# Nanobody substitutions against a Rop-like protein

The target is a Rop-like protein from Pseudomonadota.

Target sequence: MIPDYHSDDFATARLEDTVSLRSAAREARATLYAVLNRLELNDLDGEEQPYIDDCLGALAILEEALR

Starting nanobody, numbered sequentially along the chain: QVQLQESGGGLVQPGGSLRLSCAASGFTFSRAFMSWVRQAPGEGREWVSVITPSRGSTYYVDSVKGRFTIARDNVKNTLYLLMDSLKSDDTAVYYCAKHELDESGEVVEYWGQGTQVTVSS

Co-folded model of the target and the binder:
């Protein structure tokens, strides 16, 4: 027995995945802002600068994807 | 009320320079993540540069690195974008933006009205 696939079912599943991925990206973006705030406040001698730079780069990728 | 007002755009020849300004009010400017975002005709918005509140760390999209400089003046509550070696691909409306986390941990964005930059020979 071969199950019948409906094109509406596939389209609905892809839309739900897209919405879920955008929601996850928004949460990651918020987390990156929170982490950046903590790194910025606690980086007294500049040793965390590479992590700040990496977080800013990741944030830029998320901002691009969410536009 | 958060208010952001951009100025300094205009028409310039390739290779030219411009300084954009963004006057900010209605929030503690020195504690805000501030950015410049641009939108070319028929395209989506592109995150050009950001400056962090405490240490002033900066990010630039690759296409403007070495040509653009973001700066903030916490006394005048003003954000700047210094643009050098301008190219036709830099033609866009430039927006000043503020980013914050609300009490729920969600990102809230505030935008200015934009200022037009046109680079043409």
């Amino acid at each position: 027995m071969i199950p019948d696939y409906h094109s509406d079912d596939f389209a609905t599943a892809r839309l739900e995945d897209t919405v879920s991925l955008r929601s996850a990206a928004r949460e990651a973006r918020a987390t990156l802002y929170a982490v950046l705030n903590r790194l910025e406040l606690n980086d007294l001698d500049g040793e965390e600068q590479p992590y700040i730079d990496d977080c800013l780069g990741a944030l830029a990728i998320l901002e691009e994807a969410l536009r | 009320q958060v208010q952001l007002q951009e100025s300094g755009g205009g028409l310039v020849q390739p290779g030219g320079s411009l300084r954009l300004s963004c006057a900010a009010s209605g929030f503690t400017f020195s504690r805000a993540f501030m950015s410049w975002v641009r939108q070319a005709p028929g395209e989506g918005r592109e995150w050009v540069s950001v400056i962090t509140p405490s240490r002033g760390s900066t990010y630039y999209v690759d296409s403007v690195k070495g040509r653009f400089t973001i700066a903030r003046d916490n006394v005048k509550n003003t954000l700047y974008l210094l643009m050098d070696s301008l190219k036709s691909d830099d033609t866009a409306v430039y927006y000043c933006a503020k980013h914050e986390l609300d009490e729920s941990g969600e990102v809230v964005e505030y935008w200015g009205q934009g200022t037009q930059v046109t680079v043409s020979s």

All structures and substitution effects described here are computational predictions, not measurements.

## Round 1: F33D and T52E

Predicted affinity for the target after F33D and T52E is reduced. In the starting binder, F33 in CDR1 rests against target Y33, L36 and N37, while T52 in CDR2 hydrogen-bonds to target E40 and touches L56. The variant docks differently, with its D33 near the like-charged target E63 and its E52 forming salt bridges with target R26 and R29. Losing an aromatic ring and placing an acid beside target E40 may both disfavor the original pose. The starting design is kept.

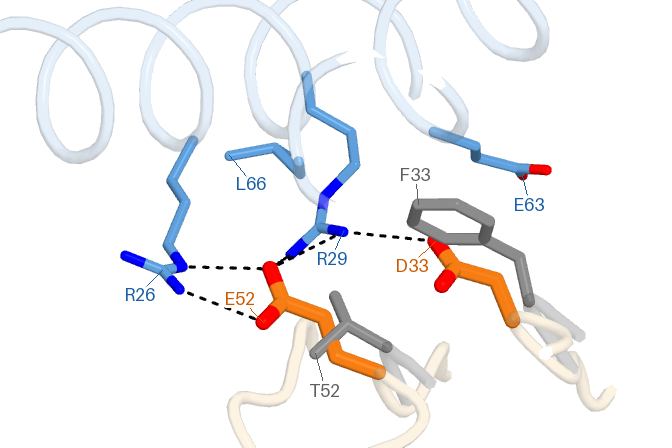
F33D and T52E near target R26, R29 and E63, with the old binder laid onto the new pose, old side chains gray, new ones orange and target residues blue. Throughout, dashed lines are the polar contacts of just the one model drawn; the text counts only contacts that most of the models share.

## Round 2: S54N and E109Q

The binder bearing S54N and E109Q is predicted to perform like the starting design. In CDR2, N54 keeps the backbone hydrogen bond to target E40 but loses serine's packing there. In CDR3, Q109 gives up a salt bridge with target R29 and replaces a close approach to the like-charged target E63 with a hydrogen bond. These gains and losses may cancel, and neither substitution is retained.

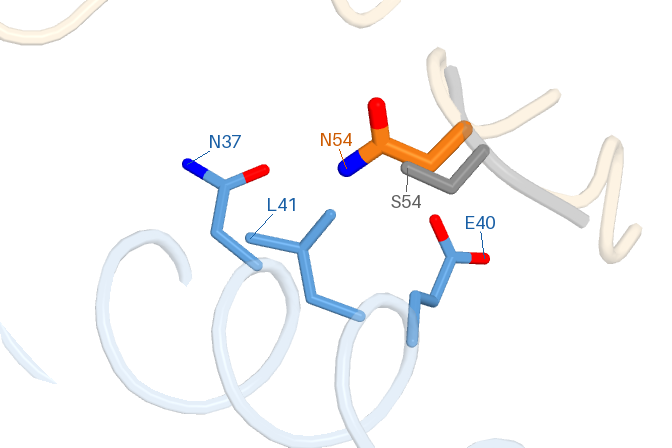
S54N beside target N37, E40 and L41.

## Round 3: S57Y and L101I

S57Y with L101I amounts to a neutral change in predicted binding. Binder S57 in CDR2 hydrogen-bonds to target E40 and Q49, whereas tyrosine lies against target E40, Q49 and I52 and bonds to D43. In CDR3, I101 keeps leucine's contacts with target A30 and Y33 but not A34. Binder T52 also stops packing against target E40. The larger ring may just offset these losses, and the starting design stays.

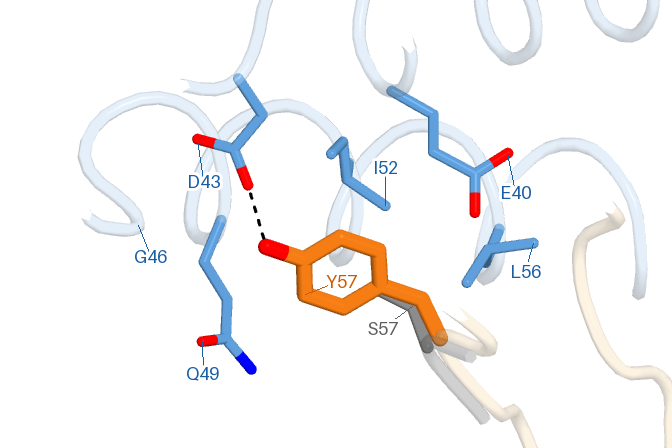
S57Y among target E40, D43, Q49 and I52.

## Round 4: F33H and T52M

With F33H and T52M, the modelled affinity of the binder falls. The variant has no reliable placement, so its contacts are unknown. Histidine offers a more polar ring than phenylalanine to target Y33 and L36, and methionine lacks the threonine hydroxyl suited to target E40. Either could contribute, and both are discarded.

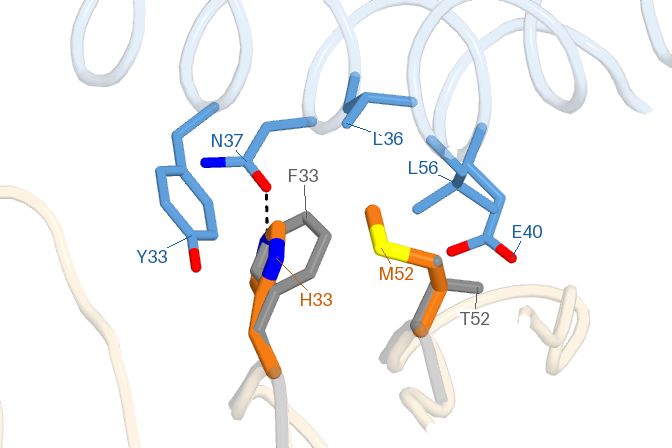
T52M and F33H with target Y33, L36, N37, E40 and L56.

## Round 5: F33H and G105Y

Given F33H and G105Y, affinity is expected to decrease sharply. Binder G105 in CDR3 only grazes target A30 in the starting design, and the variant cannot be positioned with confidence. Tyrosine might crowd that spot or restrict the loop, while histidine again replaces the phenyl ring facing target Y33, L36 and N37. Their effects cannot be separated, and neither is kept.

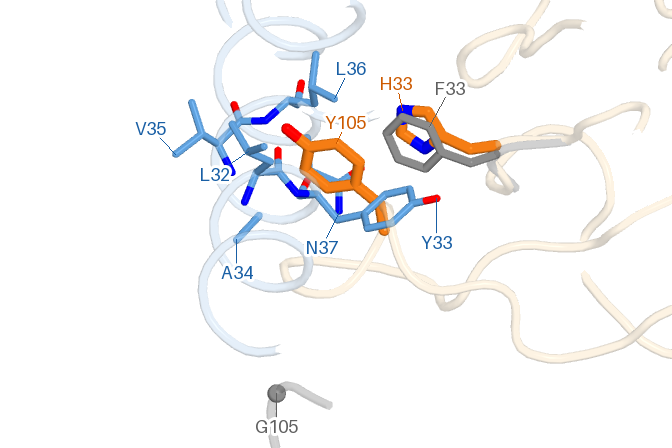
G105Y and F33H near target Y33, A34, L36 and N37, with the variant laid onto the earlier design's pose.

## Round 6: P53L and R55N

Computed affinity after P53L and R55N, both in CDR2, is reduced. Binder L53 settles against target N37 and E40, which proline only brushed. However, N55 makes no stable contact, whereas R55 lay against target E40 and D43 with a backbone-mediated hydrogen bond to each. Binder S54 also loses its packing against target E40. The lost arginine contacts plausibly outweigh what leucine adds, and the pair is dropped.

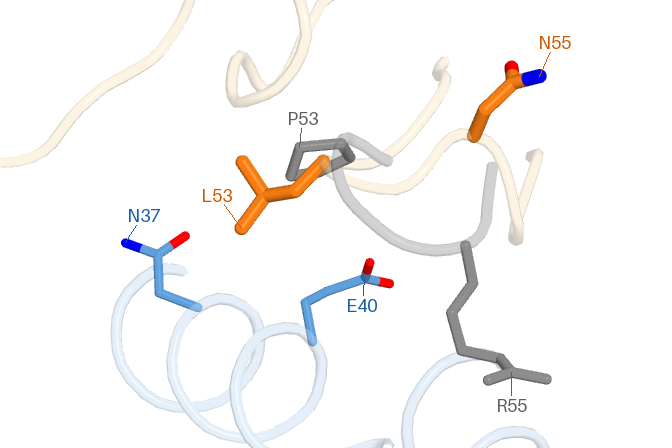
R55N and P53L near target N37 and E40, with the old binder laid onto the new pose.

## Round 7: S54Y and H99T

The binder bearing S54Y and H99T outperforms the starting design in the predictions. Its Y54 preserves the backbone hydrogen bond to target E40 and extends packing from E40 to L41. In CDR3, T99 still touches target Y33 but lacks histidine's hydrogen bond to it. Covering a hydrophobic leucine with an aromatic ring is a plausible source of the gain, although the smaller residue at 99 may also help. Both substitutions are carried forward.

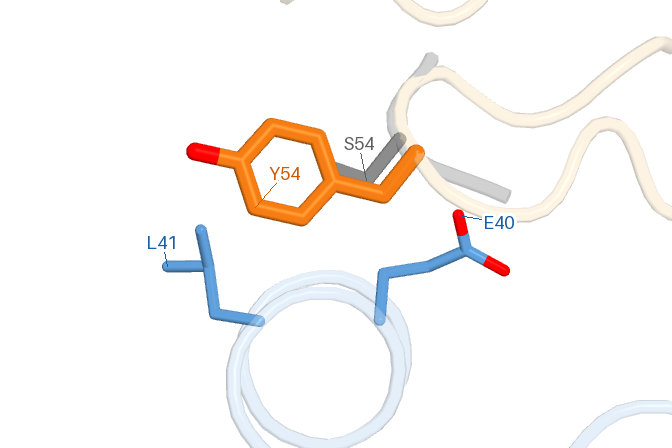
S54Y beside target E40 and L41.

## Round 8: R55N and S57N

R55N with S57N represents a downgrade to predicted binding. In the best design so far, R55 forms a salt bridge with target D43 and a hydrogen bond to Q49; asparagine keeps only the contacts with target E40. Binder N57 retains serine's bond to target Q49, adds one to E40 and touches I52, while binder E43 gains a salt bridge with target R67. These additions apparently cannot replace a long, positive side chain beside two acids. Neither substitution is adopted.

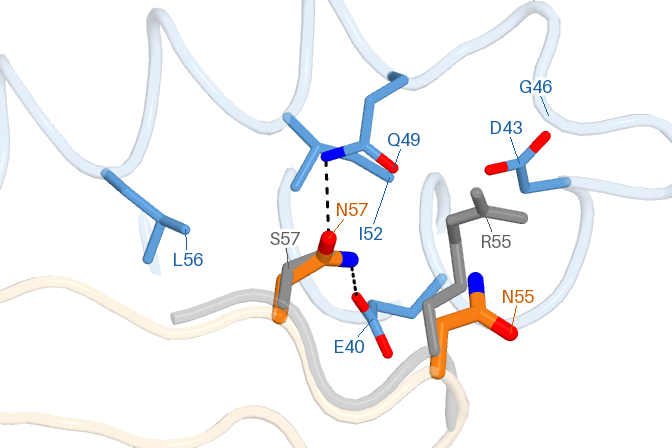
R55N and S57N among target E40, D43, Q49 and I52.

## Round 9: F29V and R31K

With F29V and R31K, the predicted affinity of the binder rises substantially. Neither CDR1 position makes a persistent target contact before or after. Elsewhere, binder R55 gains a salt bridge with target E40, binder Y54 and R55 lose their backbone hydrogen bonds to that residue, and binder Y59 loses contact with target G57. An indirect effect on loop shape is possible, but the contacts do not explain so large a gain. Both substitutions join the best design so far.

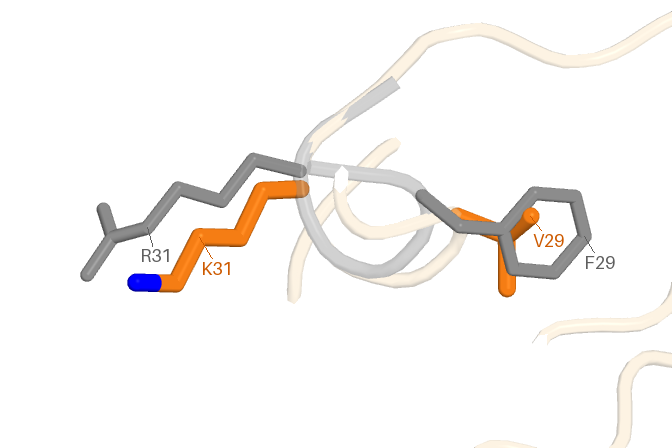
F29V and R31K, with no target residue close enough to be drawn.

## Round 10: G56S and S57D

Following G56S and S57D, affinity is expected to decrease greatly. Beforehand, binder G56 skims target E40 and binder S57 hydrogen-bonds to target E40 and Q49; afterwards, no dependable pose emerges. Aspartate would bring negative charge to an already acidic patch, and replacing glycine may strain the CDR2 turn. The pair is rejected.

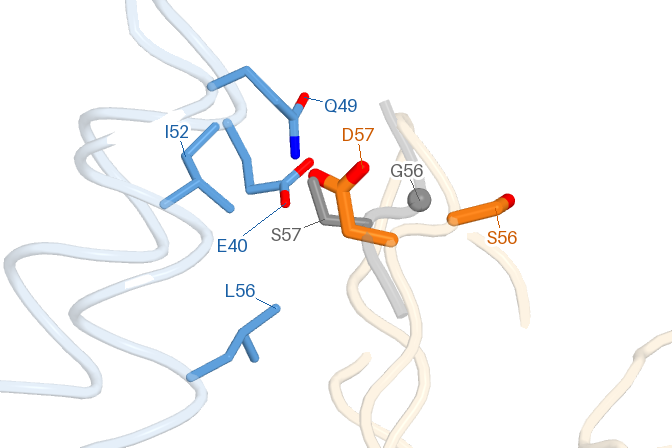
S57D and G56S with target E40, Q49, I52 and L56.

## Round 11: F33W and T99H

Modelled affinity after F33W and T99H is much reduced. Binder W33 keeps contact with target Y33 and L36, reaches L56 and L59, and hydrogen-bonds to N37. Binder H99 restores the hydrogen bond to target Y33. However, binder Y54 loses its packing against target E40, and binder E109 its salt bridge with target R29. Extra bulk at the center may displace contacts on either side, and neither substitution is kept.

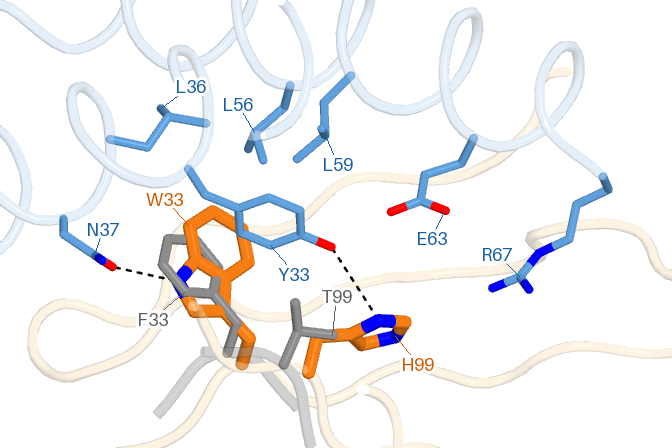
F33W and T99H among target Y33, L36, N37, L56 and L59.

## Round 12: F33M and V107Q

The binder bearing F33M and V107Q is predicted to underperform the best design so far by a wide margin. Its M33 touches target Y33 and L36 but no longer N37. In CDR3, Q107 stays against target R29 and Y33 and adds a hydrogen bond to R29, but loses valine's contact with A30. Binder L101 also leaves target Y33, and binder E109 loses its salt bridge with target R29. This suggests a looser fit along the helix, and the pair is discarded.

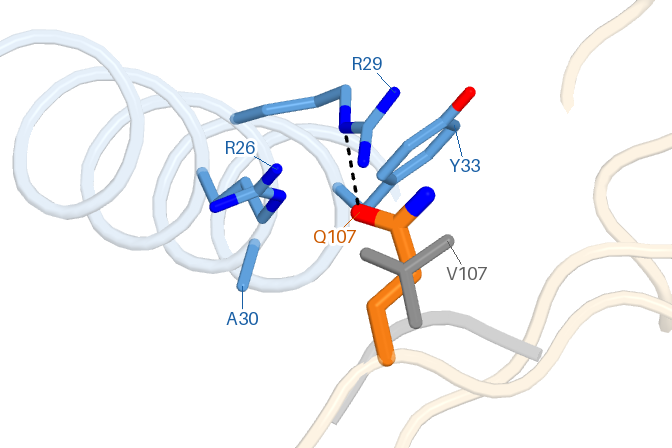
V107Q beside target R26, R29, A30 and Y33.

## Round 13: Y54S and T99H

Y54S with T99H amounts to a large downgrade in predicted binding. Binder S54 still touches target E40 but cannot reach L41, while binder H99 regains its hydrogen bond to target Y33. This reversal of round 7 shows that the Y54 and T99 pair remains valuable after the CDR1 changes, without revealing which member matters more. Both stay in the design.

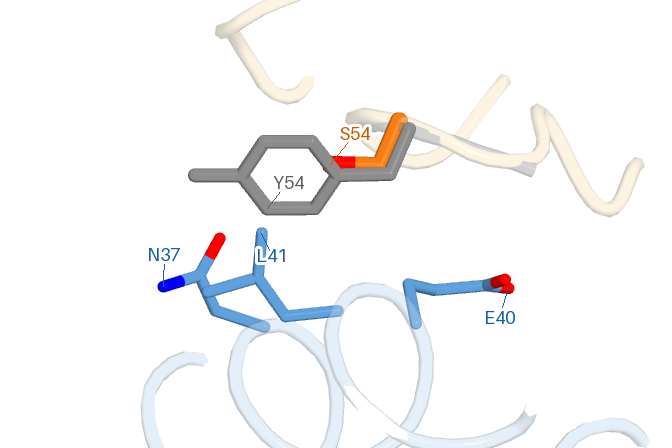
Y54S beside target N37, E40 and L41.

## Round 14: G56Y and L101Y

With G56Y and L101Y, computed affinity falls steeply. Binder Y56, like glycine, hardly meets target E40, and binder Y101 keeps target Y33 and A34 while trading A30 for N37. Binder R55 regains a backbone hydrogen bond to target E40 but loses its salt bridge there and its bond to the backbone of target D43. Binder S57 loses its hydrogen bond to target E40. The rings seem to disturb this polar network for little added packing, and neither is retained.

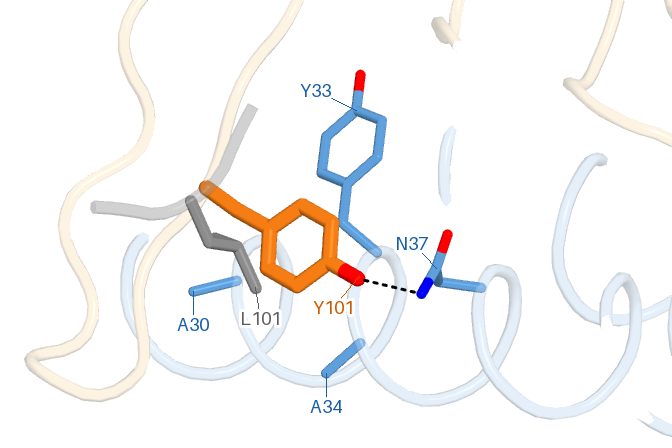
L101Y against target A30, Y33, A34 and N37.

## Round 15: T99F and E106Y

Given T99F and E106Y, affinity is expected to decrease markedly. Binder F99 contacts target Y33 as threonine does, and CDR3 position 106 has no lasting target contact with either side chain. The contacts leave the loss unexplained, although a preference for a small residue at 99 would fit the histidine results. The best design so far is unchanged.

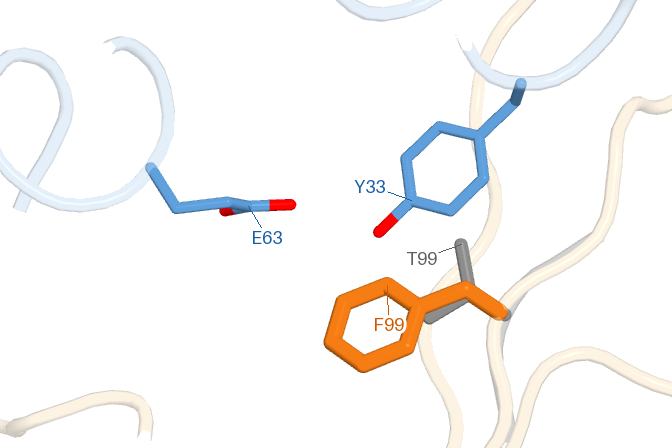
T99F near target Y33 and E63.

## Round 16: F33Y and V50L

Predicted affinity after F33Y and V50L is greatly reduced. The binder's new tyrosine keeps the packing against target Y33, L36 and N37 and hydrogen-bonds to both the side chain and backbone of N37. In CDR2, L50 brushes target L56 as valine does, and now target Y33 as well. Meanwhile, binder Y54 and R55 both lose packing against target E40. Even modest added bulk may shift CDR2, and both substitutions are set aside.

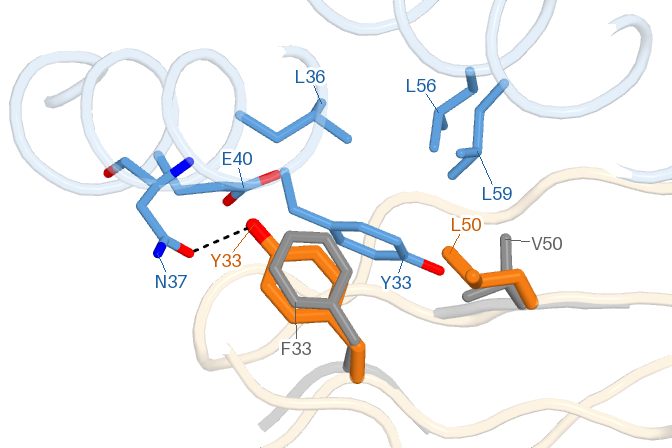
F33Y and V50L among target Y33, L36, N37, E40 and L56.

## Round 17: S57Y and T99M

The binder bearing S57Y and T99M falls far short of the best design so far in predicted binding. Its Y57 exchanges serine's hydrogen bonds for one to target D43 and lies against target E40, D43, Q49 and I52. Binder M99 touches target Y33, as threonine does. Binder R55 gains a bond to the backbone of target L44, and binder Y59 regains target G57, but Y54 and R55 lose their hold on target E40, including the salt bridge. Since S57Y was part of a neutral pair in round 3, the cost may come from methionine or from tyrosine's changed surroundings. Neither is kept.

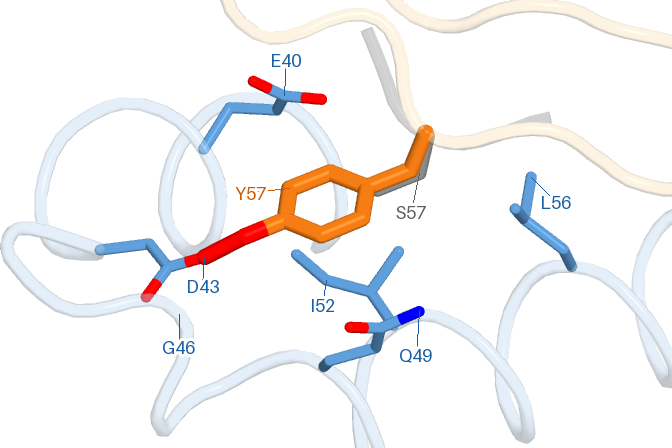
S57Y with target E40, D43, Q49, I52 and L56.

## The best design and what the target favors

The best design overall comes from round 9. It carries F29V, R31K, S54Y and H99T, has a confidently modelled interface, and is predicted to bind far better than the starting nanobody.

Final sequence: QVQLQESGGGLVQPGGSLRLSCAASGFTVSKAFMSWVRQAPGEGREWVSVITPYRGSTYYVDSVKGRFTIARDNVKNTLYLLMDSLKSDDTAVYYCAKTELDESGEVVEYWGQGTQVTVSS

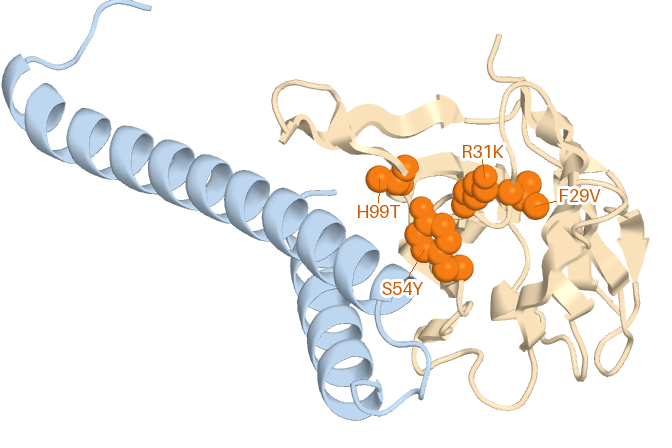
The final complex, with the target pale blue, the binder pale orange and the side chains changed by F29V, R31K, S54Y and H99T as orange spheres.

Around target Y33, the predictions favor closely fitting, largely nonpolar binder side chains: phenylalanine at 33, a small threonine at 99, and aliphatic L101 and V107. Binder E109 adds a salt bridge with target R29. Binder W47 and Y59 together cover target L56, L59, A60 and E63, and binder R45 makes a backbone hydrogen bond to target R67, although these three positions are untested.

Around target E40 and D43, the favored CDR2 has an aromatic residue at 54 reaching target L41, a long positive arginine at 55, glycine at 56, and small hydroxyl side chains at 52 and 57. Binder V29 and K31 are favored as a pair despite making no persistent target contact.

The predictions argue against adding acids near target E40, shortening binder R55, replacing binder F33 or enlarging binder T99. Because every substitution comes paired with another, these single-position preferences remain inferences. New hydrogen bonds and larger rings repeatedly fail to improve predicted binding when the binder also loses established contacts with target E40 or R29.